Client: The target is small ribosomal subunit protein bS6 from a Candidatus Saccharibacteria bacterium.

Its sequence is: MRNYEIAVVLHPDLEIDLAATLEKIENIITKNGGKINKKDNWGKRKLAYKINKQDWGIYVFYEVSIDGVKVNKINQTLRITEEVMRYLIVSLENIRYINKPQKKSTTKPKASKEVKETKEGDKE

The starting design, an 86-residue minibinder, is: GEEEKEMKRLIKRLRRMAAYLGLDLEDEKDEEIKKYVKEFIKIVNKPEVSEKQIKEAIEKLKILKELYERRGREEMYEPVKKFLNQ

Computed backbone of the complex, before any changes:
């Protein structure tokens, strides 16, 4: 089990029955053994550029715990989910705050977008 | 200690902002905005982040706030402004 952030931009017309859409997305996560730890609904927001001919999108952020081997399945399912206009899955592992020199590195995305990685290190 | 916990919370907030900006990056057409968004994301998504790098990331958000304002991108300007005022 590793921690991830799943961010979605939903079609604005879904605002009328948002709960049904969020349940669908949450079931994609839980069906693959994921646990939803936090949900942050930013609501309907104006887009800087049109997505799917829409000027608005509904932004929702999930913090989840998922077995790393299952993340690709969730990625594939979200990619074909019509309600989701855009999404990102980003690793939240290893938030390390350090005061030591750090060499520059080239990191690469492994999800459909490039925002990724960290090792586990933040506990409450 | 308490300072370490605060910095971890700040890094977490920075990563949330990076996710938000990253969702729009594919459709962004302004090359200067794209440059600073990419640089910001690259810093905050490193496995290890120093205090100097946190300050650098915040400076890039300040630049992005100004760019969004000048370009009339109110929808991007407001969340970045709100972040920086906290």
């Amino acid at each position: 089990m590793r921690n991830y952030e799943i961010a979605v931009v939903l079609h604005p017309d879904l605002e009328i029955d948002l709960a049904a859409t969020l349940e669908k997305i949450e079931n994609i996560i839980t069906k693959n053994g994921g646990k939803i730890n936090k949900k942050d609904n930013w609501g309907k927001r104006k887009l800087a550029y049109k997505i799917n001919k829409q000027d608005w999108g509904i932004y929702v952020f999930y913090e989840v715990s998922i077995d790393g081997v299952k993340v690709n399945k969730i990625n594939q399912t979200l990619r074909i989910t019509e309600e989701v206009m855009r999404y990102l899955i980003v690793s939240l592992e290893n938030i390390r705050y350090i005061n030591k020199p750090q060499k520059k590195s080239t990191t690469k995305p492994k999800a459909s977008k490039e925002v990724k990685e960290t090792k586990e290190g933040d506990k409450e | 200690g308490e300072e370490e916990k605060e910095m971890k919370r700040l890094i977490k907030r920075l990563r949330r902002m990076a996710a938000y900006l990253g969702l729009d990056l594919e459709d962004e057409k302004d090359e200067e905005i794209k440059k600073y968004v990419k640089e910001f994301i690259k810093i905050v998504n490193k496995p290890e982040v120093s205090e100097k790098q946190i300050k650098e990331a915040i400076e890039k958000l300040k630049i992005l706030k100004e760019l969004y304002e000048r370009r009339g991108r109110e929808e991007m300007y407001e969340p970045v402004k709100k972040f920086l005022n906290q």

What does the site look like?

Consultant: The target's strands present a hydrophobic face, including Trp42, Tyr59 and Phe61, alongside charged Glu5, Asp40, Glu63 and Arg86. The site extends to a stretch from Lys46 to Ile51 and a patch around Ile95 and Tyr97. All structures and outcomes here are computed, with no assay behind them.

Client: True or false: the binder mutations P47G and E75R strengthen predicted binding.

Consultant: Loop residue Pro47 grazes target Asn94 and Arg96, while Glu75, in helix 4, rests against target Lys46, Leu47 and Ala48. False; predicted binding gets much weaker. No reliable pose emerges. Arginine may repel target Lys46, or glycine may loosen the loop.

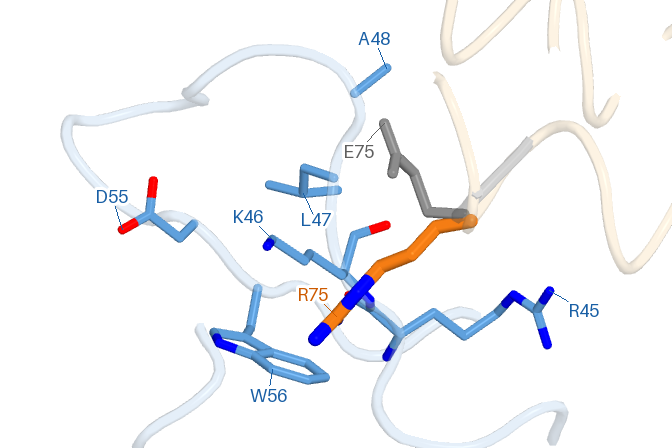
E75R overlaid on the earlier pose, with the old side chain gray, the new one orange, and target residues including Lys46, Leu47 and Ala48 blue. Here and below, any dashes link polar atoms that lie close in one sampled model; the discussion ignores those that don't recur across predictions.

Client: Tell me whether R16D with E26R is predicted to bind better or worse than the start.

Consultant: In helix 1, Arg16 lies against target Trp42 and Phe61 and forms salt bridges with Glu5, Asp40 and Glu63. Binder Glu26 pairs with target Arg86. Worse, by prediction. The pose is uncertain, but aspartate would plausibly be repelled by that acidic cluster.

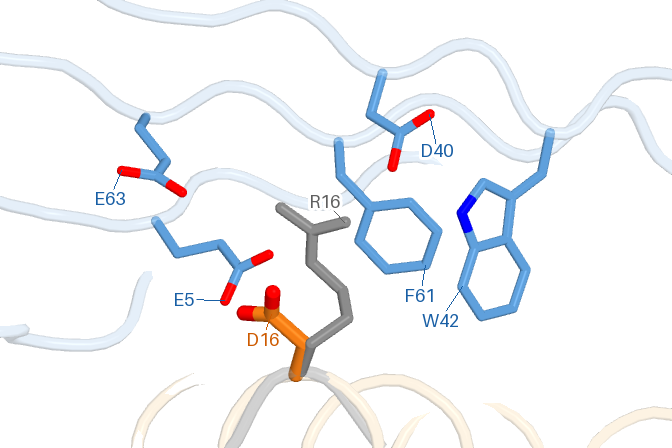
R16D overlaid on the earlier pose, beside target Glu5, Asp40 and Glu63.

Client: Will E26I with K82E let the binder engage more strongly in the model?

Consultant: Glu26 has that bridge to target Arg86; Lys82, in helix 4, has no steady contact. Yes, much stronger binding is predicted, and this becomes the current lead. Ile26 only brushes target Arg86 and Pro101 to Lys103. The pose shifts, with binder Asn45 replacing Met7 and Ile11 at the target's Ile95 and Tyr97 patch. That reseating may explain the gain, though neither mutation can take sole credit.

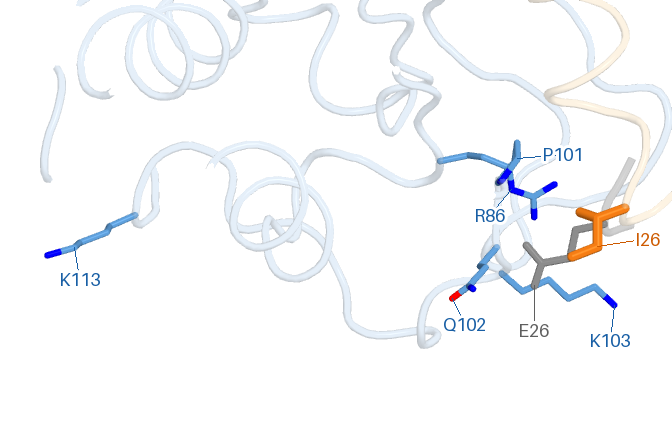
E26I near target Arg86, Pro101, Gln102 and Lys103.

Client: Were the current lead to carry S50T, how would it fare?

Consultant: Ser50 sits in a loop with no lasting target contact. Likely far worse, the prediction says. Threonine finds no steady partner either, while binder Leu23 loses its backbone hydrogen bond to target Arg86. The local contacts don't explain so large a drop.

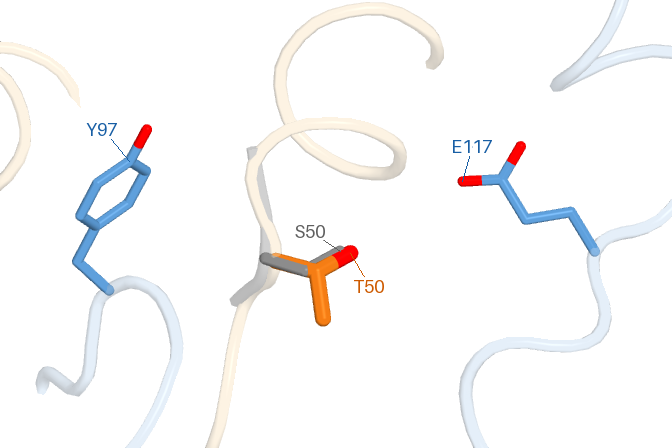
S50T with target Tyr97 and Glu117.

Client: True or false: R16L with Y20S strengthens computed binding.

Consultant: Arg16 holds the target's acidic cluster, and Tyr20, a helical turn along, leans on target Trp42 and Tyr59. False; modelled binding falls sharply. No dependable pose results. Presumably leucine's missing charge, serine's small surface, or both are responsible.

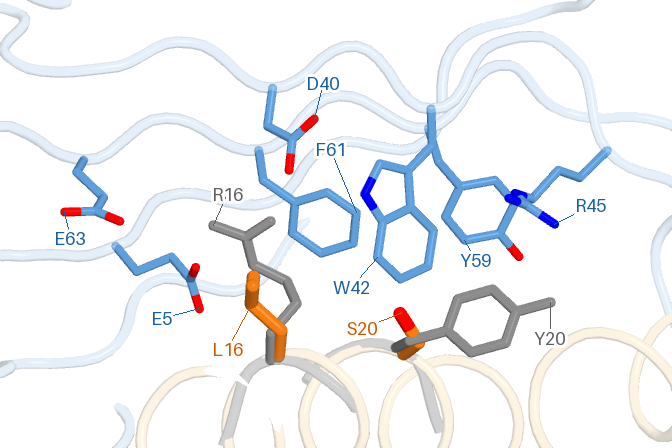
R16L and Y20S overlaid on the earlier pose, near target Glu5, Trp42, Tyr59 and Glu63.

Client: Does Y20V alone leave predicted binding better or worse?

Consultant: It removes the ring that meets target Trp42 and Tyr59. Far worse, as computed. Valine touches target Trp42 and Phe61 instead, and binder Arg16 loses its bridge to target Glu63. A short, branched side chain probably cannot span this aromatic surface, and it suits a helix less well.

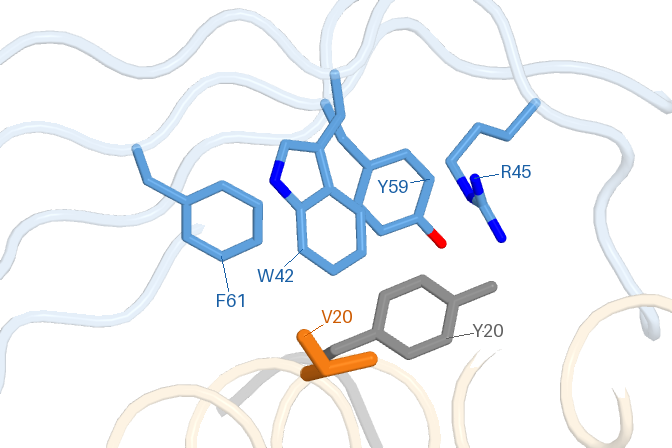
Y20V among target Trp42, Tyr59 and Phe61.

Client: Is I11L with D24M expected to make the binder engage more strongly?

Consultant: Both lie in helix 1. Ile11 now has no steady contact, and Asp24 only skims target Ala48 and Tyr49. Yes, stronger binding is predicted, and both mutations join the current lead. Leu11 remains uninvolved, but Met24 nestles against target Leu47, Ala48, Tyr49 and Ile51. A flexible nonpolar chain seems to suit that loop better than a charge, although this candidate doesn't isolate it.

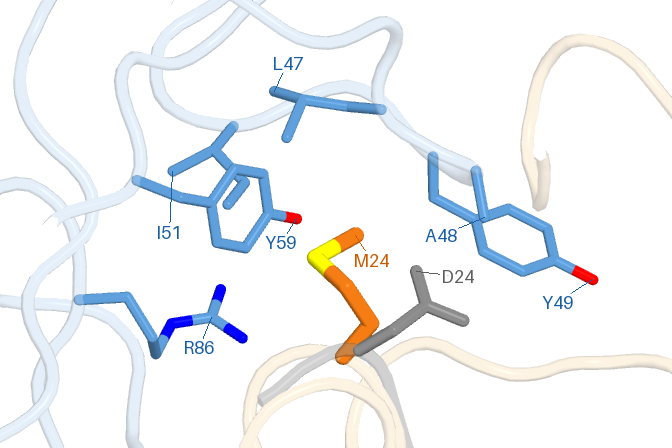
D24M beside target Leu47, Ala48, Tyr49 and Ile51.

Client: How would a candidate carrying A18G and E75D fare?

Consultant: Ala18, in helix 1, lightly touches target Tyr97, and Glu75 rests on target Lys46. The model expects it to fare far worse than the current lead. Its placement is unresolved. Glycine and aspartate both favor helices less than the residues they replace, which may be the cause.

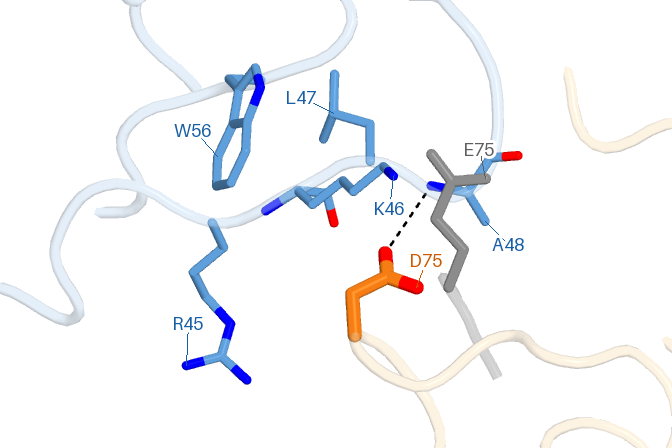
E75D near target Arg45, Lys46 and Leu47.

Client: True or false: A19K with M24Y strengthens modelled binding.

Consultant: Ala19, in helix 1, just reaches target Glu5, Phe61 and Leu88; Met24 covers the target loop. False; predicted binding is much weaker. Lys19 bridges to target Glu5, and Tyr24 hydrogen-bonds to target Tyr59 and the Ala48 backbone. However, the pose shifts, and binder Lys12, Arg15 and Arg16 lose contacts. The added bulk may push the helix out of place.

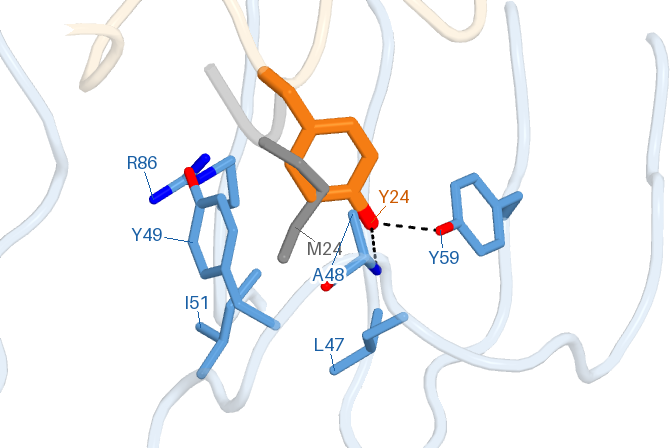
M24Y with target Ala48, Tyr49 and Tyr59.

Client: Tell me whether M76K is expected to bind better or worse than the current lead.

Consultant: Met76, in helix 4, lies along target Lys46, Leu47 and Ala48. Better, by prediction, so the mutation is kept. Lys76 touches only target Ala48, so the contacts don't account for the gain. Perhaps a polar side chain is more comfortable here.

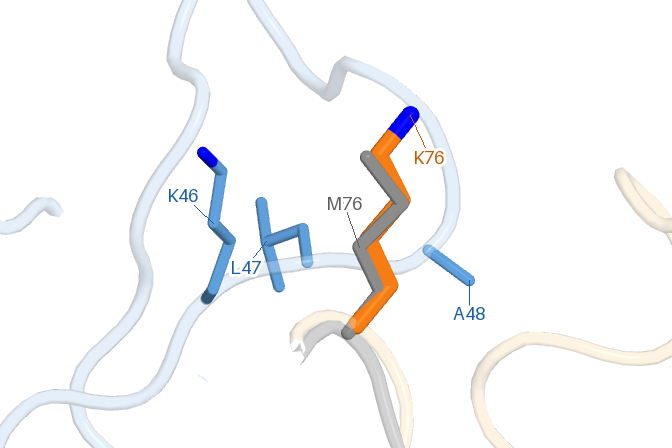
M76K beside target Lys46, Leu47 and Ala48.

Client: Will R15L with E51K give stronger predicted engagement?

Consultant: Arg15, in helix 1, sits against target Ile95; Glu51, in helix 3, has no stable contact. No, modelled engagement is far weaker. Leu15 still meets target Ile95 and Lys51 reaches target Tyr97, but the pose moves and binder Met24 leaves target Leu47 and Ile51. The binder seems drawn toward one patch at the other's expense.

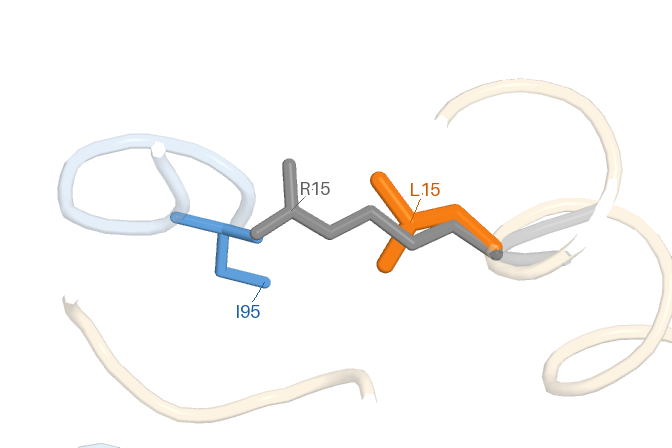
R15L next to target Ile95.

Client: Were the binder to carry S50T and E75P, how would it do?

Consultant: Ser50 has no steady partner, while Glu75 forms a salt bridge with target Lys46. Likely far worse, on these predictions. No trustworthy pose appears. Proline removes the charge and may distort helix 4, but S50T is already costly alone.

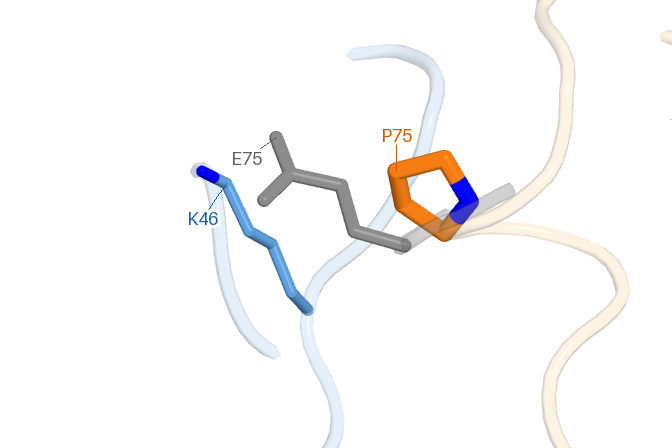
E75P next to target Lys46.

Client: True or false: Y20F with E75P improves predicted binding.

Consultant: Tyr20 contacts target Trp42 and Tyr59, and Glu75 pairs with target Lys46. False; computed binding drops steeply. Again the pose is undetermined. Proline is a plausible culprit, so whether the tyrosine's hydroxyl matters remains open.

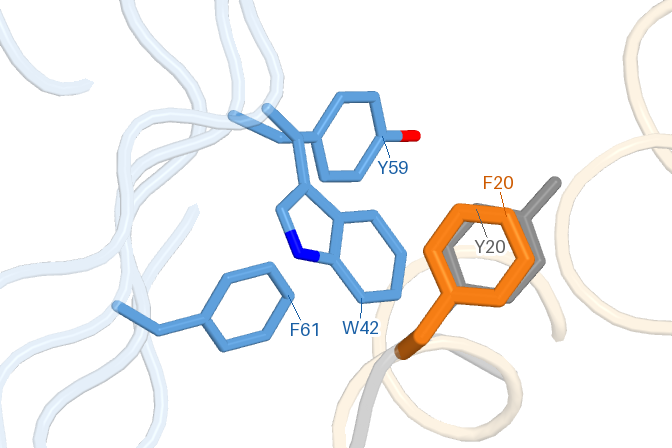
Y20F among target Trp42, Tyr59 and Phe61.

Client: Is E51K alone better or worse than the current lead?

Consultant: Glu51 has no persistent target contact. Neither; predicted binding looks about equal, and the mutation isn't kept. Lys51 finds no partner either. This suggests that R15L, alone or in combination, drives the loss when the two are paired.

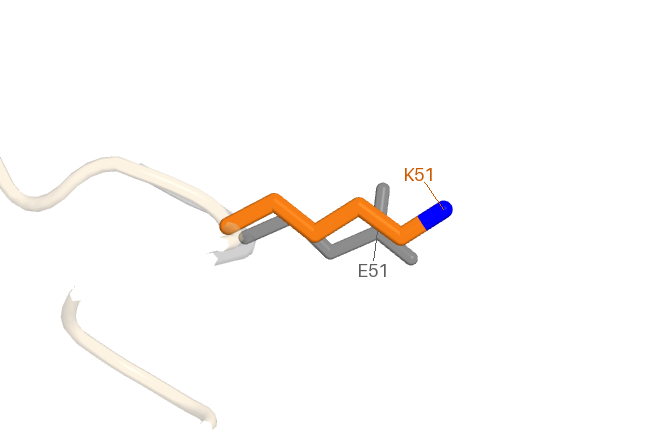
E51K, with no target residue close enough to draw.

Client: Is R15L with S50T expected to let the binder hold on more strongly?

Consultant: Arg15 meets target Ile95, and Ser50 has no regular contact. No, much less strongly in the model. Leu15 keeps that contact and Thr50 reaches target Ile98. The start of helix 1 again settles on target Tyr97 as binder Met24 loses loop contacts. That echoes the other R15L candidate, though S50T could explain the drop by itself.

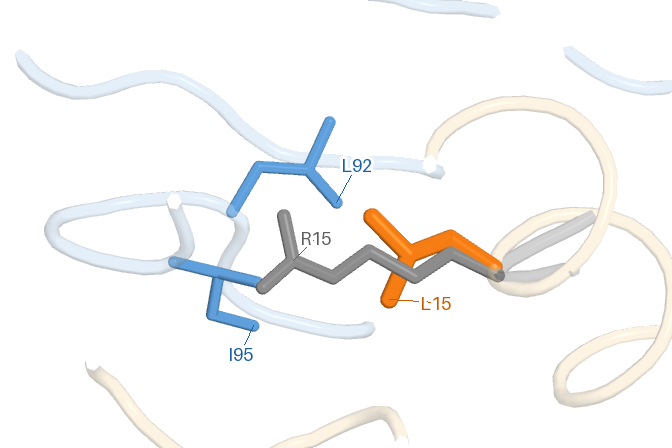
R15L near target Leu92 and Ile95.

Client: How would M24D with I26E compare with the current lead?

Consultant: Both restore starting residues. Met24 lies on target Leu47, Ala48, Tyr49 and Ile51, while Ile26 grazes target Arg86, Pro101 and Gln102. Binding is expected to be worse. The pose shifts, Asp24 scarcely reaches target Ile51 and Tyr59, and Glu26 does not recover its salt bridge. Lost nonpolar packing is a likely reason.

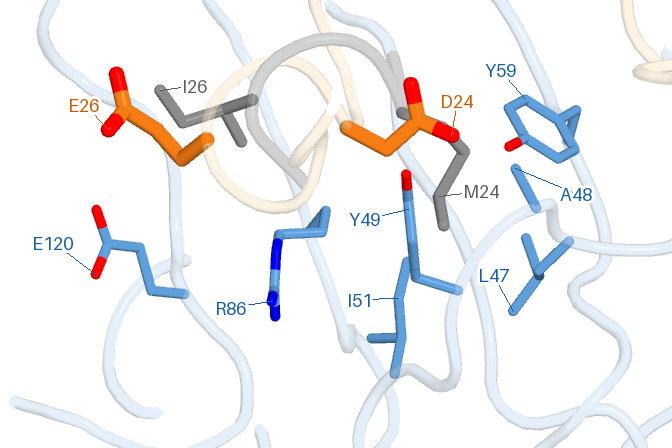
M24D and I26E with target Leu47, Tyr49, Ile51, Tyr59 and Arg86.

Client: True or false: K38R with K76R strengthens computed binding.

Consultant: The binder's Lys38, in helix 2, has no steady contact; its Lys76 touches target Ala48. False; predicted binding is essentially unchanged, so the current lead stays. Arg76 bridges to target Asp55 and hydrogen-bonds to the Leu47 backbone, but also approaches the target's positive Lys46. These effects may cancel.

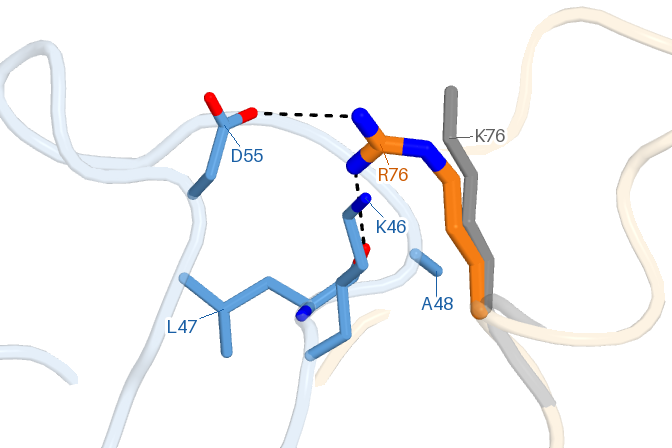
K76R with target Lys46, Leu47, Ala48 and Asp55.

Client: Tell me whether Y77L leaves predicted binding better or worse.

Consultant: Tyr77, in helix 4, presses on target Ala48. Far worse, as modelled. Leu77 makes no steady contact, binder Met24 loses target Leu47 and Ile51, and binder Lys29 loses its backbone hydrogen bond to target Tyr49. The ring may brace the binder against this loop.

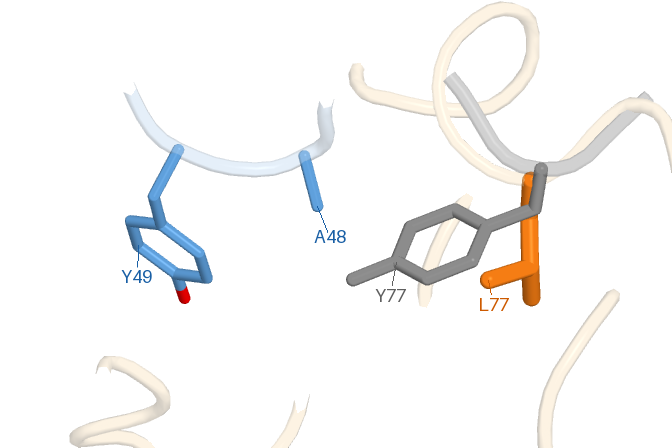
Y77L near target Ala48 and Tyr49.

Client: Which design comes out best overall?

Consultant: The one carrying I11L, D24M, E26I, M76K and K82E. It is predicted to bind far better than the start, with a confidently modelled interface.

Its sequence is: GEEEKEMKRLLKRLRRMAAYLGLMLIDEKDEEIKKYVKEFIKIVNKPEVSEKQIKEAIEKLKILKELYERRGREEKYEPVKEFLNQ

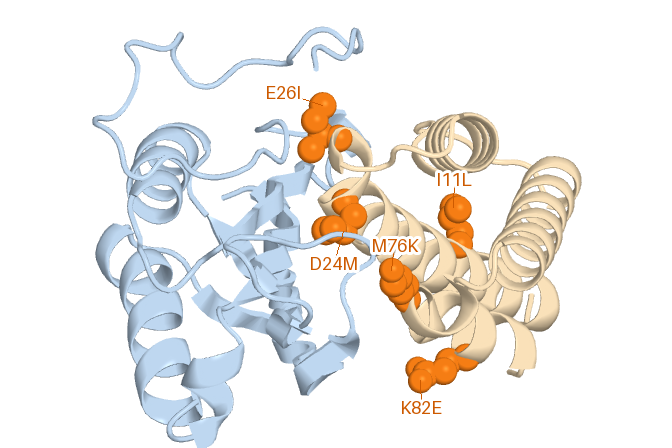
The whole final complex, with the target pale blue, the binder pale orange, and side chains that differ from the start as orange spheres.

Client: So what does this target want from a binder?

Consultant: The predictions favor a helix matched to the target's mixed surface. Binder Arg16 supplies a long, positive side chain for target Glu5, Asp40 and Glu63. Binder Tyr20 offers an aromatic ring to target Trp42 and Tyr59. Nonpolar Leu23, never varied here, sits on the target's strands, and flexible, nonpolar Met24 covers the target loop from Leu47 to Ile51.

Around that core, they favor keeping binder Arg15 against target Ile95, aromatic Tyr77 against target Ala48, and acidic Glu75 opposite target Lys46, with lysine or arginine at binder position 76. In the best design, binder Asn45 also hydrogen-bonds to target Tyr97, Glu82 pairs with target Arg45, and binder Asp27, Glu28, Lys29 and Arg73 gather around target Tyr49.

The clearest things to avoid are Y20V, S50T and Y77L, each predicted to be very costly alone. Replacing Arg15, Arg16 or Glu75, enlarging positions 19 and 24 together, or putting glycine or proline into these helices also looks unfavorable, though that evidence comes from paired mutations. New polar contacts seem to offer little if they unseat the existing interface.